The target is a bacterial cytotoxin, or possibly one domain of it.

Target sequence: MAVYRPDIPPHVAQLIRHFPPELKRSVKQAVRSLSSNPFSGEPLLRELAGLWKYKVRRFRLIYEVDRKARLIRIFAIGHRREVYEELADRLRDARRRE

Starting antibody Fv, numbered sequentially along each chain: VH: EVQLLESGGGLVQPGGSLRLSCAASGFSDSVAIDAWVRQAPGKGLEWVSRINLSGDTIHYADSVKGRFTISRDNSKNTLYLQMNSLRAEDTAVYYCAGYPRPDLRNLSGLFKGDFYHWGQGTLVTVSS VL: DIQMTQSPSSLSASVGDRVTITCRASQSIDFDLAWYQQKPGKAPKLLIYKAVLLDTGVPSRFSGSGSGTEFSLTISGLQPDDFATYYCQQKYGSPWTFGQGTKVEIK

Backbone model:
Amino acid sequence: MAVYRPDIPPHVAQLIRHFPPELKRSVKQAVRSLSSNPFSGEPLLRELAGLWKYKVRRFRLIYEVDRKARLIRIFAIGHRREVYEELADRLRDARRRE
Amino acid sequence: EVQLLESGGGLVQPGGSLRLSCAASGFSDSVAIDAWVRQAPGKGLEWVSRINLSGDTIHYADSVKGRFTISRDNSKNTLYLQMNSLRAEDTAVYYCAGYPRPDLRNLSGLFKGDFYHWGQGTLVTVSS
Amino acid sequence: DIQMTQSPSSLSASVGDRVTITCRASQSIDFDLAWYQQKPGKAPKLLIYKAVLLDTGVPSRFSGSGSGTEFSLTISGLQPDDFATYYCQQKYGSPWTFGQGTKVEIK
């Protein structure tokens, strides 16, 4: 079974470093679970296609899967509202500009 | 560098109306302008209103609800605030604010705050 | 509405001091807090977002901490350029309220 390596950018790593211990443990557990099964999250649809979300309490890890490189690229941690209301709206705008 | 610029401030009597505008200079399509914040002379910051990019989610502070209307024109990348039934307590410097528009090639910045860019402010004085 | 309470309202400190400003939310706002610096006659400037993330170009002597209801902004090694008023703001729920501000004065 292939193990995927997480790619966590500096701003996400810095945010996680400041989480309370129980939340930090939950995030680390989620990253381990995704490393073993990156498709256990939920794919995002429409303007967000190609990205995935994984629930961590009331937060979501937003990531993509690079199957060739066996990487999980973590883009952000945001709460449910931010993912659905703001992220989708801003990505629709970005796609219109293309 | 992107600069936001408010316009439309001035002196108005109580009960009067003003329309504020905010636009970006330079590479104006790189910023989404979506919020108004005001500051009464010698006082702190007060959030006034916000509108999302599609224009279907709008919020107001209770102090301005029913009197102020936020709107945007995405073809001009311009934000507006229509202020009606003005009162003395509406006297303030009004700032517009916005955020960097995301690029499909780099999604890492999507979660930055909405008050990343600020304008210079425009003074509204409501006085007899 | 979510109330944001800053303390102290003002403080005096010397160049080189370590100062801490606190911000308390009336309910949990997770990490959805920003800190701004404002100098007289100027627009506010973003310092910190998501409670702990330093904005690009902000000096490393600034740091943020906290989550939930209790947050702090710390300036380690206060400089003359840091003489300003500081505001916290929550973006967890509309209306996106500000704290009342903290004025930092040099002794």

Nothing here is measured: the structures and all effects on binding are a model's predictions.

## Variant 1: VL 30 and 53

The first swaps are VL D30->I/L53->F. In the starting design, our first reference, VL D30 forms a salt bridge with target R58 and rests against F59, while VL L53 lies on target H11, Q14 and L15.

The variant ranks worse and is dropped. VL I30 touches target F59 and H79 but cannot pair with R58. VL F53 loses target H11, and VH L110 loses target L91. The missing salt bridge is a plausible cause, although either swap could contribute.

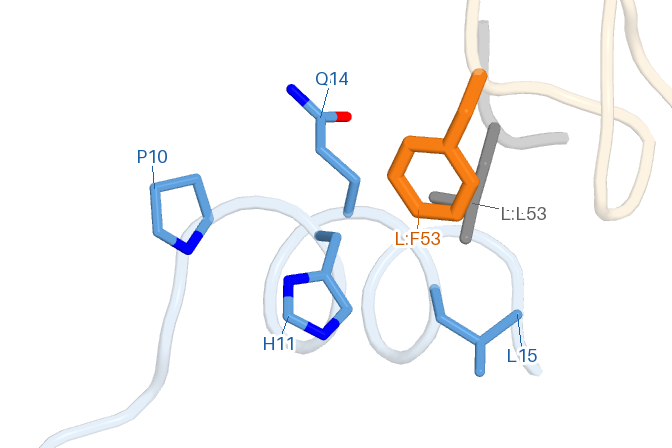
VL L53->F beside target P10, H11, Q14 and L15, with the old side chain gray, the new one orange and the target residues blue. These views use one predicted model apiece and draw its polar contacts as dashes; some don't hold up in repeat predictions, and the text doesn't count them.

## Variant 2: VL 50 and 52

VL K50->F/V52->W puts aromatic rings into CDR-L2. In the reference, VL K50 pairs with target E82, and VL V52 sits against target H18.

The predicted loss is large, so the reference stands. The variant cannot be placed reliably on the target, leaving its contacts unknown. Removing a charge pair while crowding the loop may be more than this site tolerates.

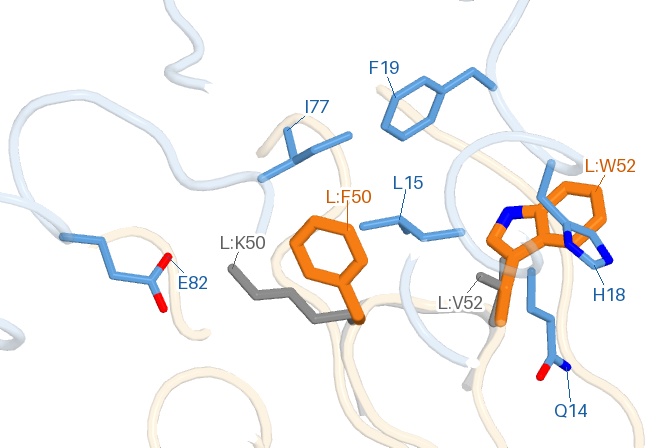
VL K50->F/V52->W laid onto the reference pose, near target Q14, L15, H18, F19, I77 and E82.

## Variant 3: VH 101 and 104

VH R101->W/L104->W alters CDR-H3 where it meets the target's C-terminal helix. VH R101 makes a salt bridge to target D93 and lies against the similarly charged R97. VH L104 covers target A94, R95 and E98.

This variant ranks far worse and is discarded. No dependable binding geometry emerges. Tryptophan cannot replace arginine's charge, and the broad rings may not fit along the helix.

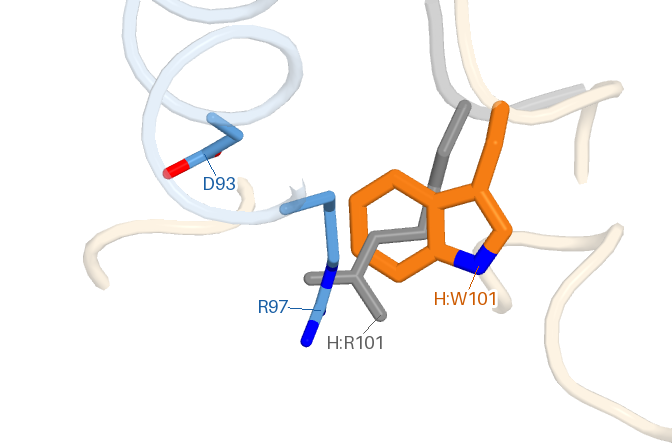
VH R101->W with target D93 and R97.

## Variant 4: VL 28 and 53

Next comes VL S28->D/L53->T. VL S28 only grazes target R58, whereas VL L53 contacts H11, Q14 and L15 on the target's first helix.

The pair is predicted to weaken binding greatly, and neither swap is kept. An aspartate near target R58 looks attractive on paper, but the modelled complex is too uncertain to show a salt bridge, or to reveal which swap does the damage.

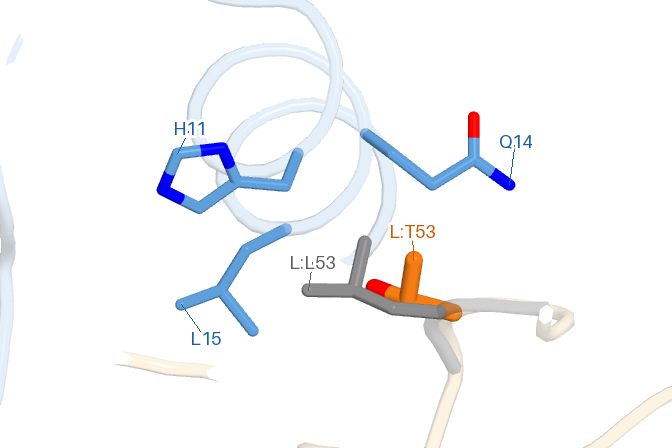
VL L53->T next to target H11, Q14 and L15.

## Variant 5: VH 107

The single swap VH L107->F enlarges a CDR-H3 residue that leans on target F75.

The predicted effect is neutral, and leucine stays. VH F107 keeps target F75 and also reaches L91. There seems to be room for a larger hydrophobic group here, but an added contact need not bring an advantage.

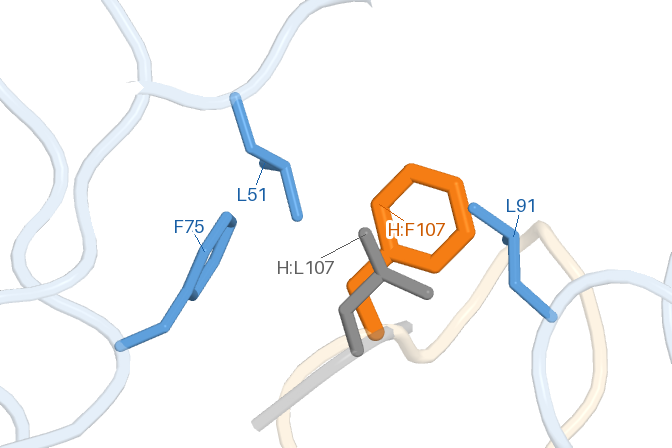
VH L107->F among target L51, F75 and L91.

## Variant 6: VH 54 and VL 93

This variant carries VH S54->A/VL G93->K. VH S54 hydrogen-bonds to target D89, including through a backbone bond. VL G93 has no lasting contact with the target.

The ranking hardly moves, and the reference is retained. VH A54 merely brushes target D89 and R92, and VL K93 finds no stable partner. The serine's hydrogen bonds therefore appear dispensable here, perhaps because water can satisfy the same groups.

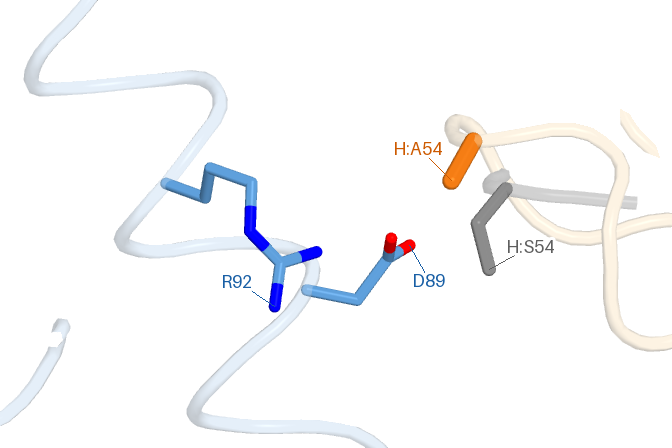
VH S54->A near target D89 and R92.

## Variant 7: VL 32 and 53

VL D32->E/L53->V lengthens one side chain and shortens another. VL D32 sits close to another acid, target E82, and VL L53 spans target H11, Q14 and L15.

The variant ranks about level with the reference and is not adopted. VL E32 has no persistent target contact, while VL V53 holds target H11 and Q14 but gives up L15. Reduced repulsion may offset reduced packing, or both changes may matter little.

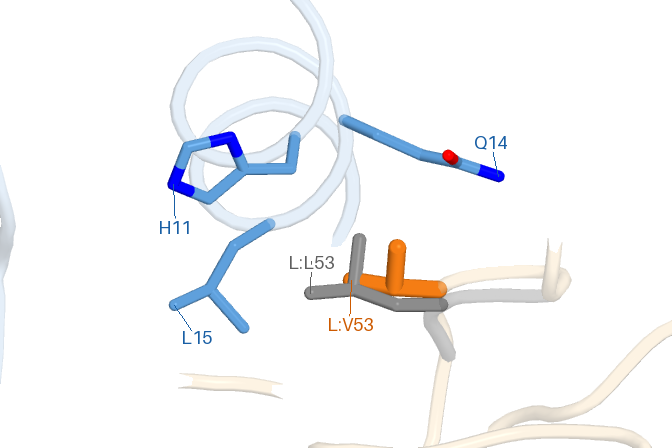
VL L53->V alongside target H11, Q14 and L15.

## Variant 8: VH 53

VH L53->V trims a CDR-H2 residue. The leucine has a backbone hydrogen bond with target D89 and presses against D89, R90 and D93.

The modelled interface improves, and this variant becomes the reference. VH V53 preserves the hydrogen bond but packs only against target D93. Elsewhere, VH F111 gains target L51, VL D32 is no longer close to target E82, and VH P102 loses its backbone bond with target R97. The gain belongs to this lone swap, possibly because a shorter side chain lets the Fv settle more comfortably against the helix.

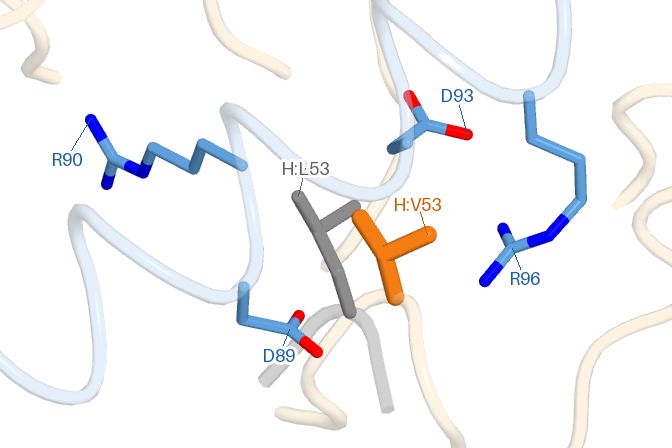
VH L53->V with target D89, R90, D93 and R96.

## Variant 9: VH 102 and VL 92

VH P102->V/VL Y92->R changes both CDR3 loops. VH P102 now rests on target A94, while VL Y92 lies against target R80 and shares a backbone hydrogen bond with it.

The result is a predicted gain, and both swaps carry forward. VH V102 contacts target R90 as well as A94, and VL R92 touches and hydrogen-bonds to target H79. Hydrogen bonds also appear from VH N52 to target D89 and from VH S54 to target R92, although VH S108 and VH F111 lose some packing. The new polar contacts may outweigh those losses, but neither swap can take the credit alone.

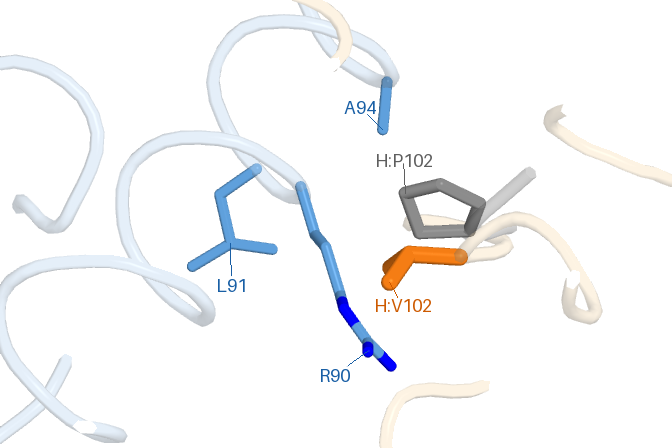
VH P102->V beside target R90, L91 and A94.

## Variant 10: VL 30 and 53

VL D30->Q/L53->V replaces the acid that pairs with target R58 and touches F59. It also shortens the leucine over target H11, Q14 and L15.

The predicted effect is strongly negative, leaving the reference unchanged. VL Q30 turns to target H79 and hydrogen-bonds there, and VL V53 again loses target L15. Since that valine is tolerated in variant 7, suspicion falls on VL position 30. Neither isoleucine nor glutamine supplies the negative charge that target R58 seems to favor.

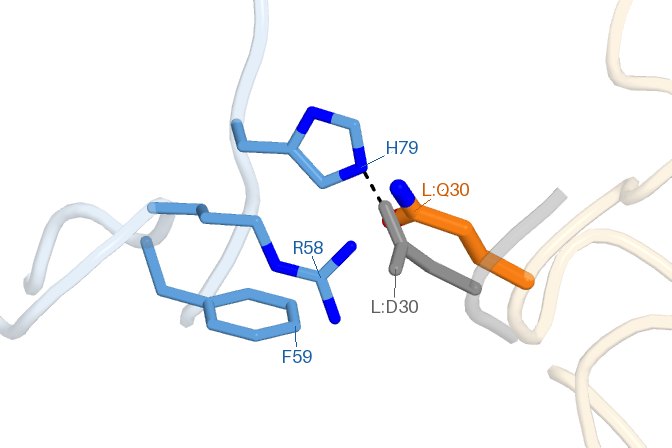
VL D30->Q with target R58, F59 and H79.

## Variant 11: VH 101 and 111

In VH R101->A/F111->K, the outgoing arginine pairs with target D93 and lies along R97. The outgoing phenylalanine sits on the nonpolar target residues A76 and L87.

The modelled interface deteriorates sharply, and the variant is set aside. The Fv shifts: VH A101 scarcely reaches target R97, and VH K111 lies by target P9 with a backbone hydrogen bond to H11. The salt bridge from VH R50 to target E86 and the hydrogen bond from VH S54 to target D89 disappear. Losing a charge pair while offering lysine to a hydrophobic patch probably unseats the loop.

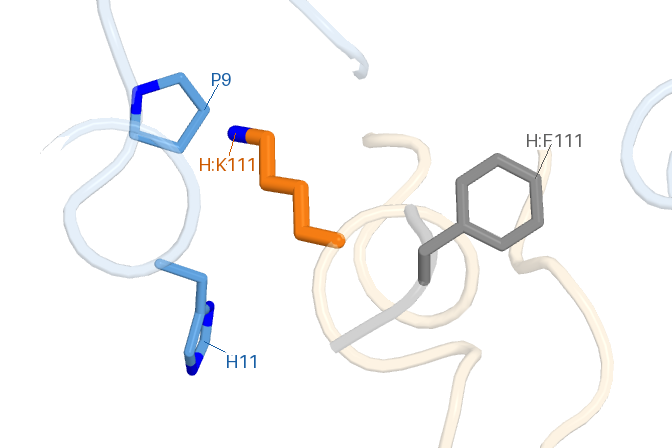
VH F111->K near target P9 and H11, with the old binder laid onto the new pose.

## Variant 12: VH 52 and 108

The swaps here are VH N52->H/S108->N. VH N52 touches and hydrogen-bonds to target D89, and VH S108 makes only glancing contact with target H11 and F75.

Together they are predicted to strengthen binding, and the variant becomes the reference. VH H52 stays against target D89 without the hydrogen bond, while VH N108 gains a backbone hydrogen bond with target H11. VH S54 loses its bond to target R92. Tying CDR-H3 to the target's first helix may explain the gain, though the swaps are not tested separately.

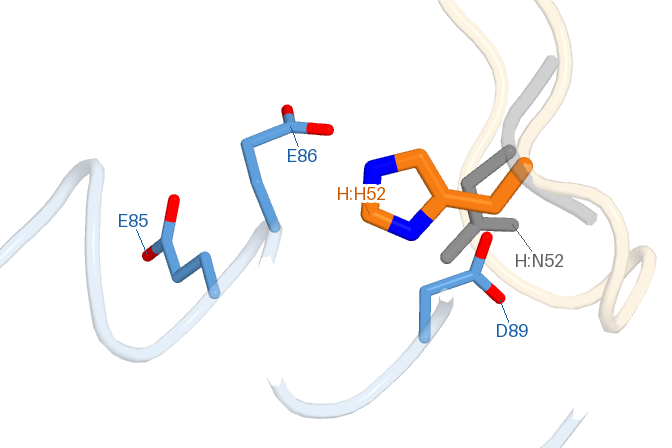
VH N52->H next to target E85, E86 and D89.

## Variant 13: VH 54 and VL 31

VH S54->Y/VL F31->L adds a ring to one chain and takes one from the other. VH S54 hydrogen-bonds to target D89, and VL F31 nestles against target L15 and F19.

The variant ranks worse and is not kept. Yet VH Y54 makes backbone hydrogen bonds with target D89 and R92 and lies across R92, D93 and R96, while VL L31 retains the phenylalanine's partners. These contacts do not explain the loss.

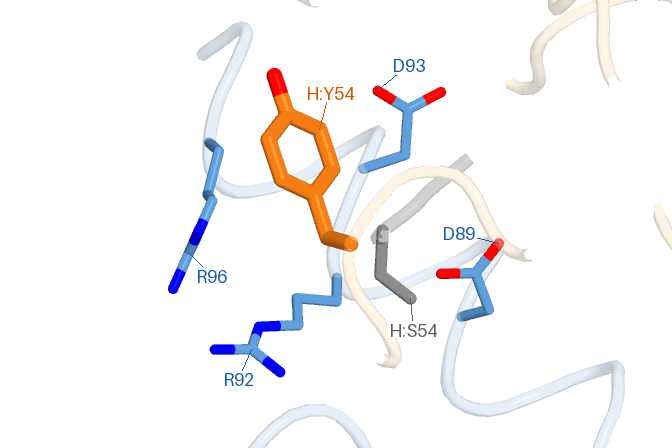
VH S54->Y among target D89, R92, D93 and R96.

## Variant 14: VH 56 and 107

VH D56->I/L107->I introduces isoleucine at both sites. VH D56 lies near the like-charged target D89, and VH L107 now fits against target L51 and F75.

A large predicted loss follows, so the reference holds. VH I56 makes no consistent contact, and VH I107 leaves its hydrophobic partners for target R90. The phenylalanine tolerated in variant 5 keeps target F75, which suggests that leaving this patch is costly, although the VH 56 swap may also contribute.

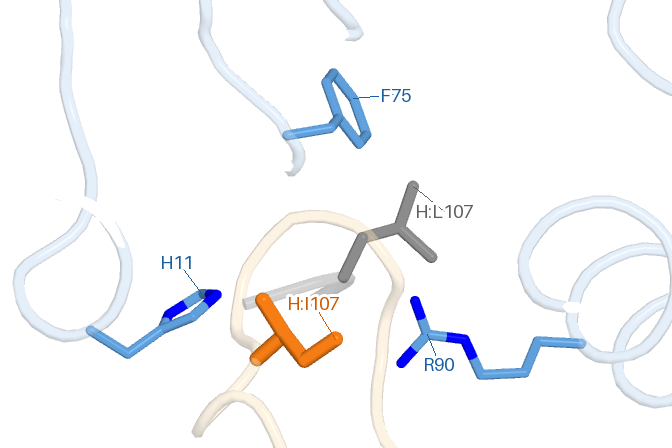
VH L107->I with target H11, F75 and R90, the old binder overlaid on the new pose.

## Variant 15: VH 104 and VL 53

VH L104->I/VL L53->G replaces a leucine in each chain. VH L104 lies over target A94, R95 and E98, and VL L53 now touches target Q14.

This combination ranks far worse and is dropped. Its position on the target is too uncertain for contacts to be read. Isoleucine branches closer to the backbone, and glycine removes the side chain and adds flexibility, so either could disturb its loop.

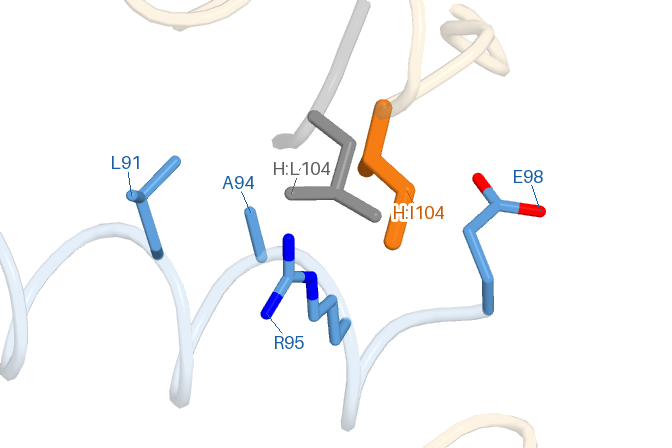
VH L104->I beside target L91, A94, R95 and E98.

## Variant 16: VH 101 and VL 92

VH R101->K/VL R92->V exchanges an arginine in each chain. VH R101 pairs with target D93 and flanks R97, while VL R92 rests on target H79 near the positive R81.

The swaps are predicted to weaken binding markedly and are not retained. VH K101 remains beside target R97 but loses the salt bridge, and VL V92 only skims target E82. Charge alone may not suffice at VH 101 without arginine's reach, though the lost contact with target H79 could matter too.

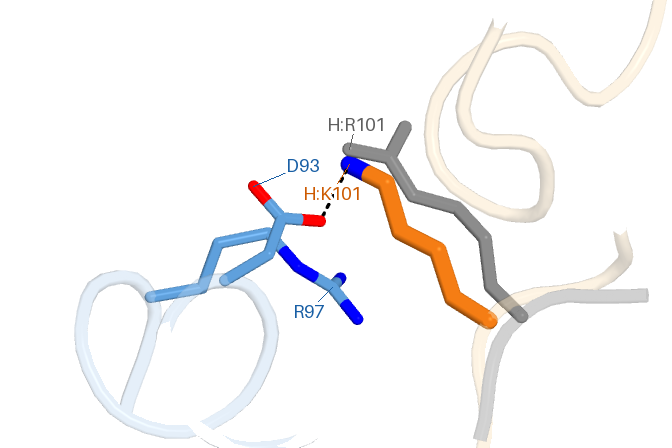
VH R101->K with target D93 and R97.

## The resulting design and what the target favors

Variant 12 is the best overall and ranks far better than the start. It carries VH N52->H/L53->V/P102->V/S108->N and VL Y92->R, and its interface is predicted with confidence.

Final sequence: VH: EVQLLESGGGLVQPGGSLRLSCAASGFSDSVAIDAWVRQAPGKGLEWVSRIHVSGDTIHYADSVKGRFTISRDNSKNTLYLQMNSLRAEDTAVYYCAGYPRVDLRNLNGLFKGDFYHWGQGTLVTVSS VL: DIQMTQSPSSLSASVGDRVTITCRASQSIDFDLAWYQQKPGKAPKLLIYKAVLLDTGVPSRFSGSGSGTEFSLTISGLQPDDFATYYCQQKRGSPWTFGQGTKVEIK

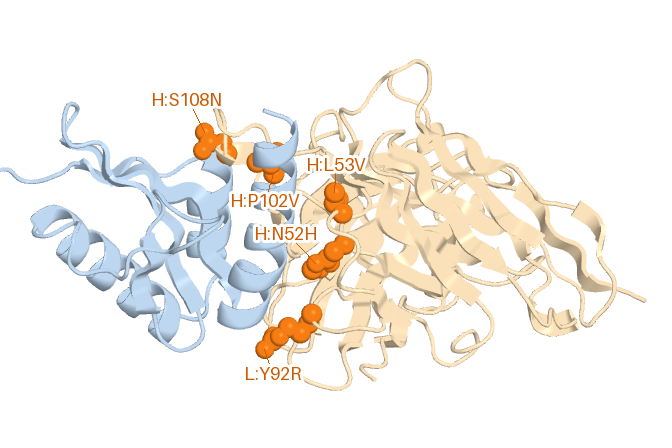
The whole final complex, with the target pale blue, the binder pale orange and the side chains that differ from the start as orange spheres.

The predictions favor a hydrophobic CDR-H3, with VH L107 on target L51 and F75, VH L110 on target L87, VH F111 on target A76 and L87, and VH L104 near target A94. Leucine or phenylalanine serves at VH 107. VL F31, V52 and L53 add nonpolar cover around the target's first helix.

Around this core, they favor matched charges, especially aspartate at VL 30 for target R58 and arginine at VH 101 for target D93. VL K50 pairs with target E82. Every variant that replaces one of these ranks worse, though always with a second swap present. VH R50 and VH D114 pair with target E86 and R90, respectively, and remain untested.

The predicted gains come with modest changes: a compact valine at VH 53, valine at VH 102 together with arginine at VL 92, and histidine at VH 52 together with asparagine at VH 108. The predictions argue against trading salt bridges for bulk, putting charge into the hydrophobic core, or assuming that isoleucine can stand in for leucine or lysine for arginine. On this target they appear to favor side chains that fit over those that simply add contacts.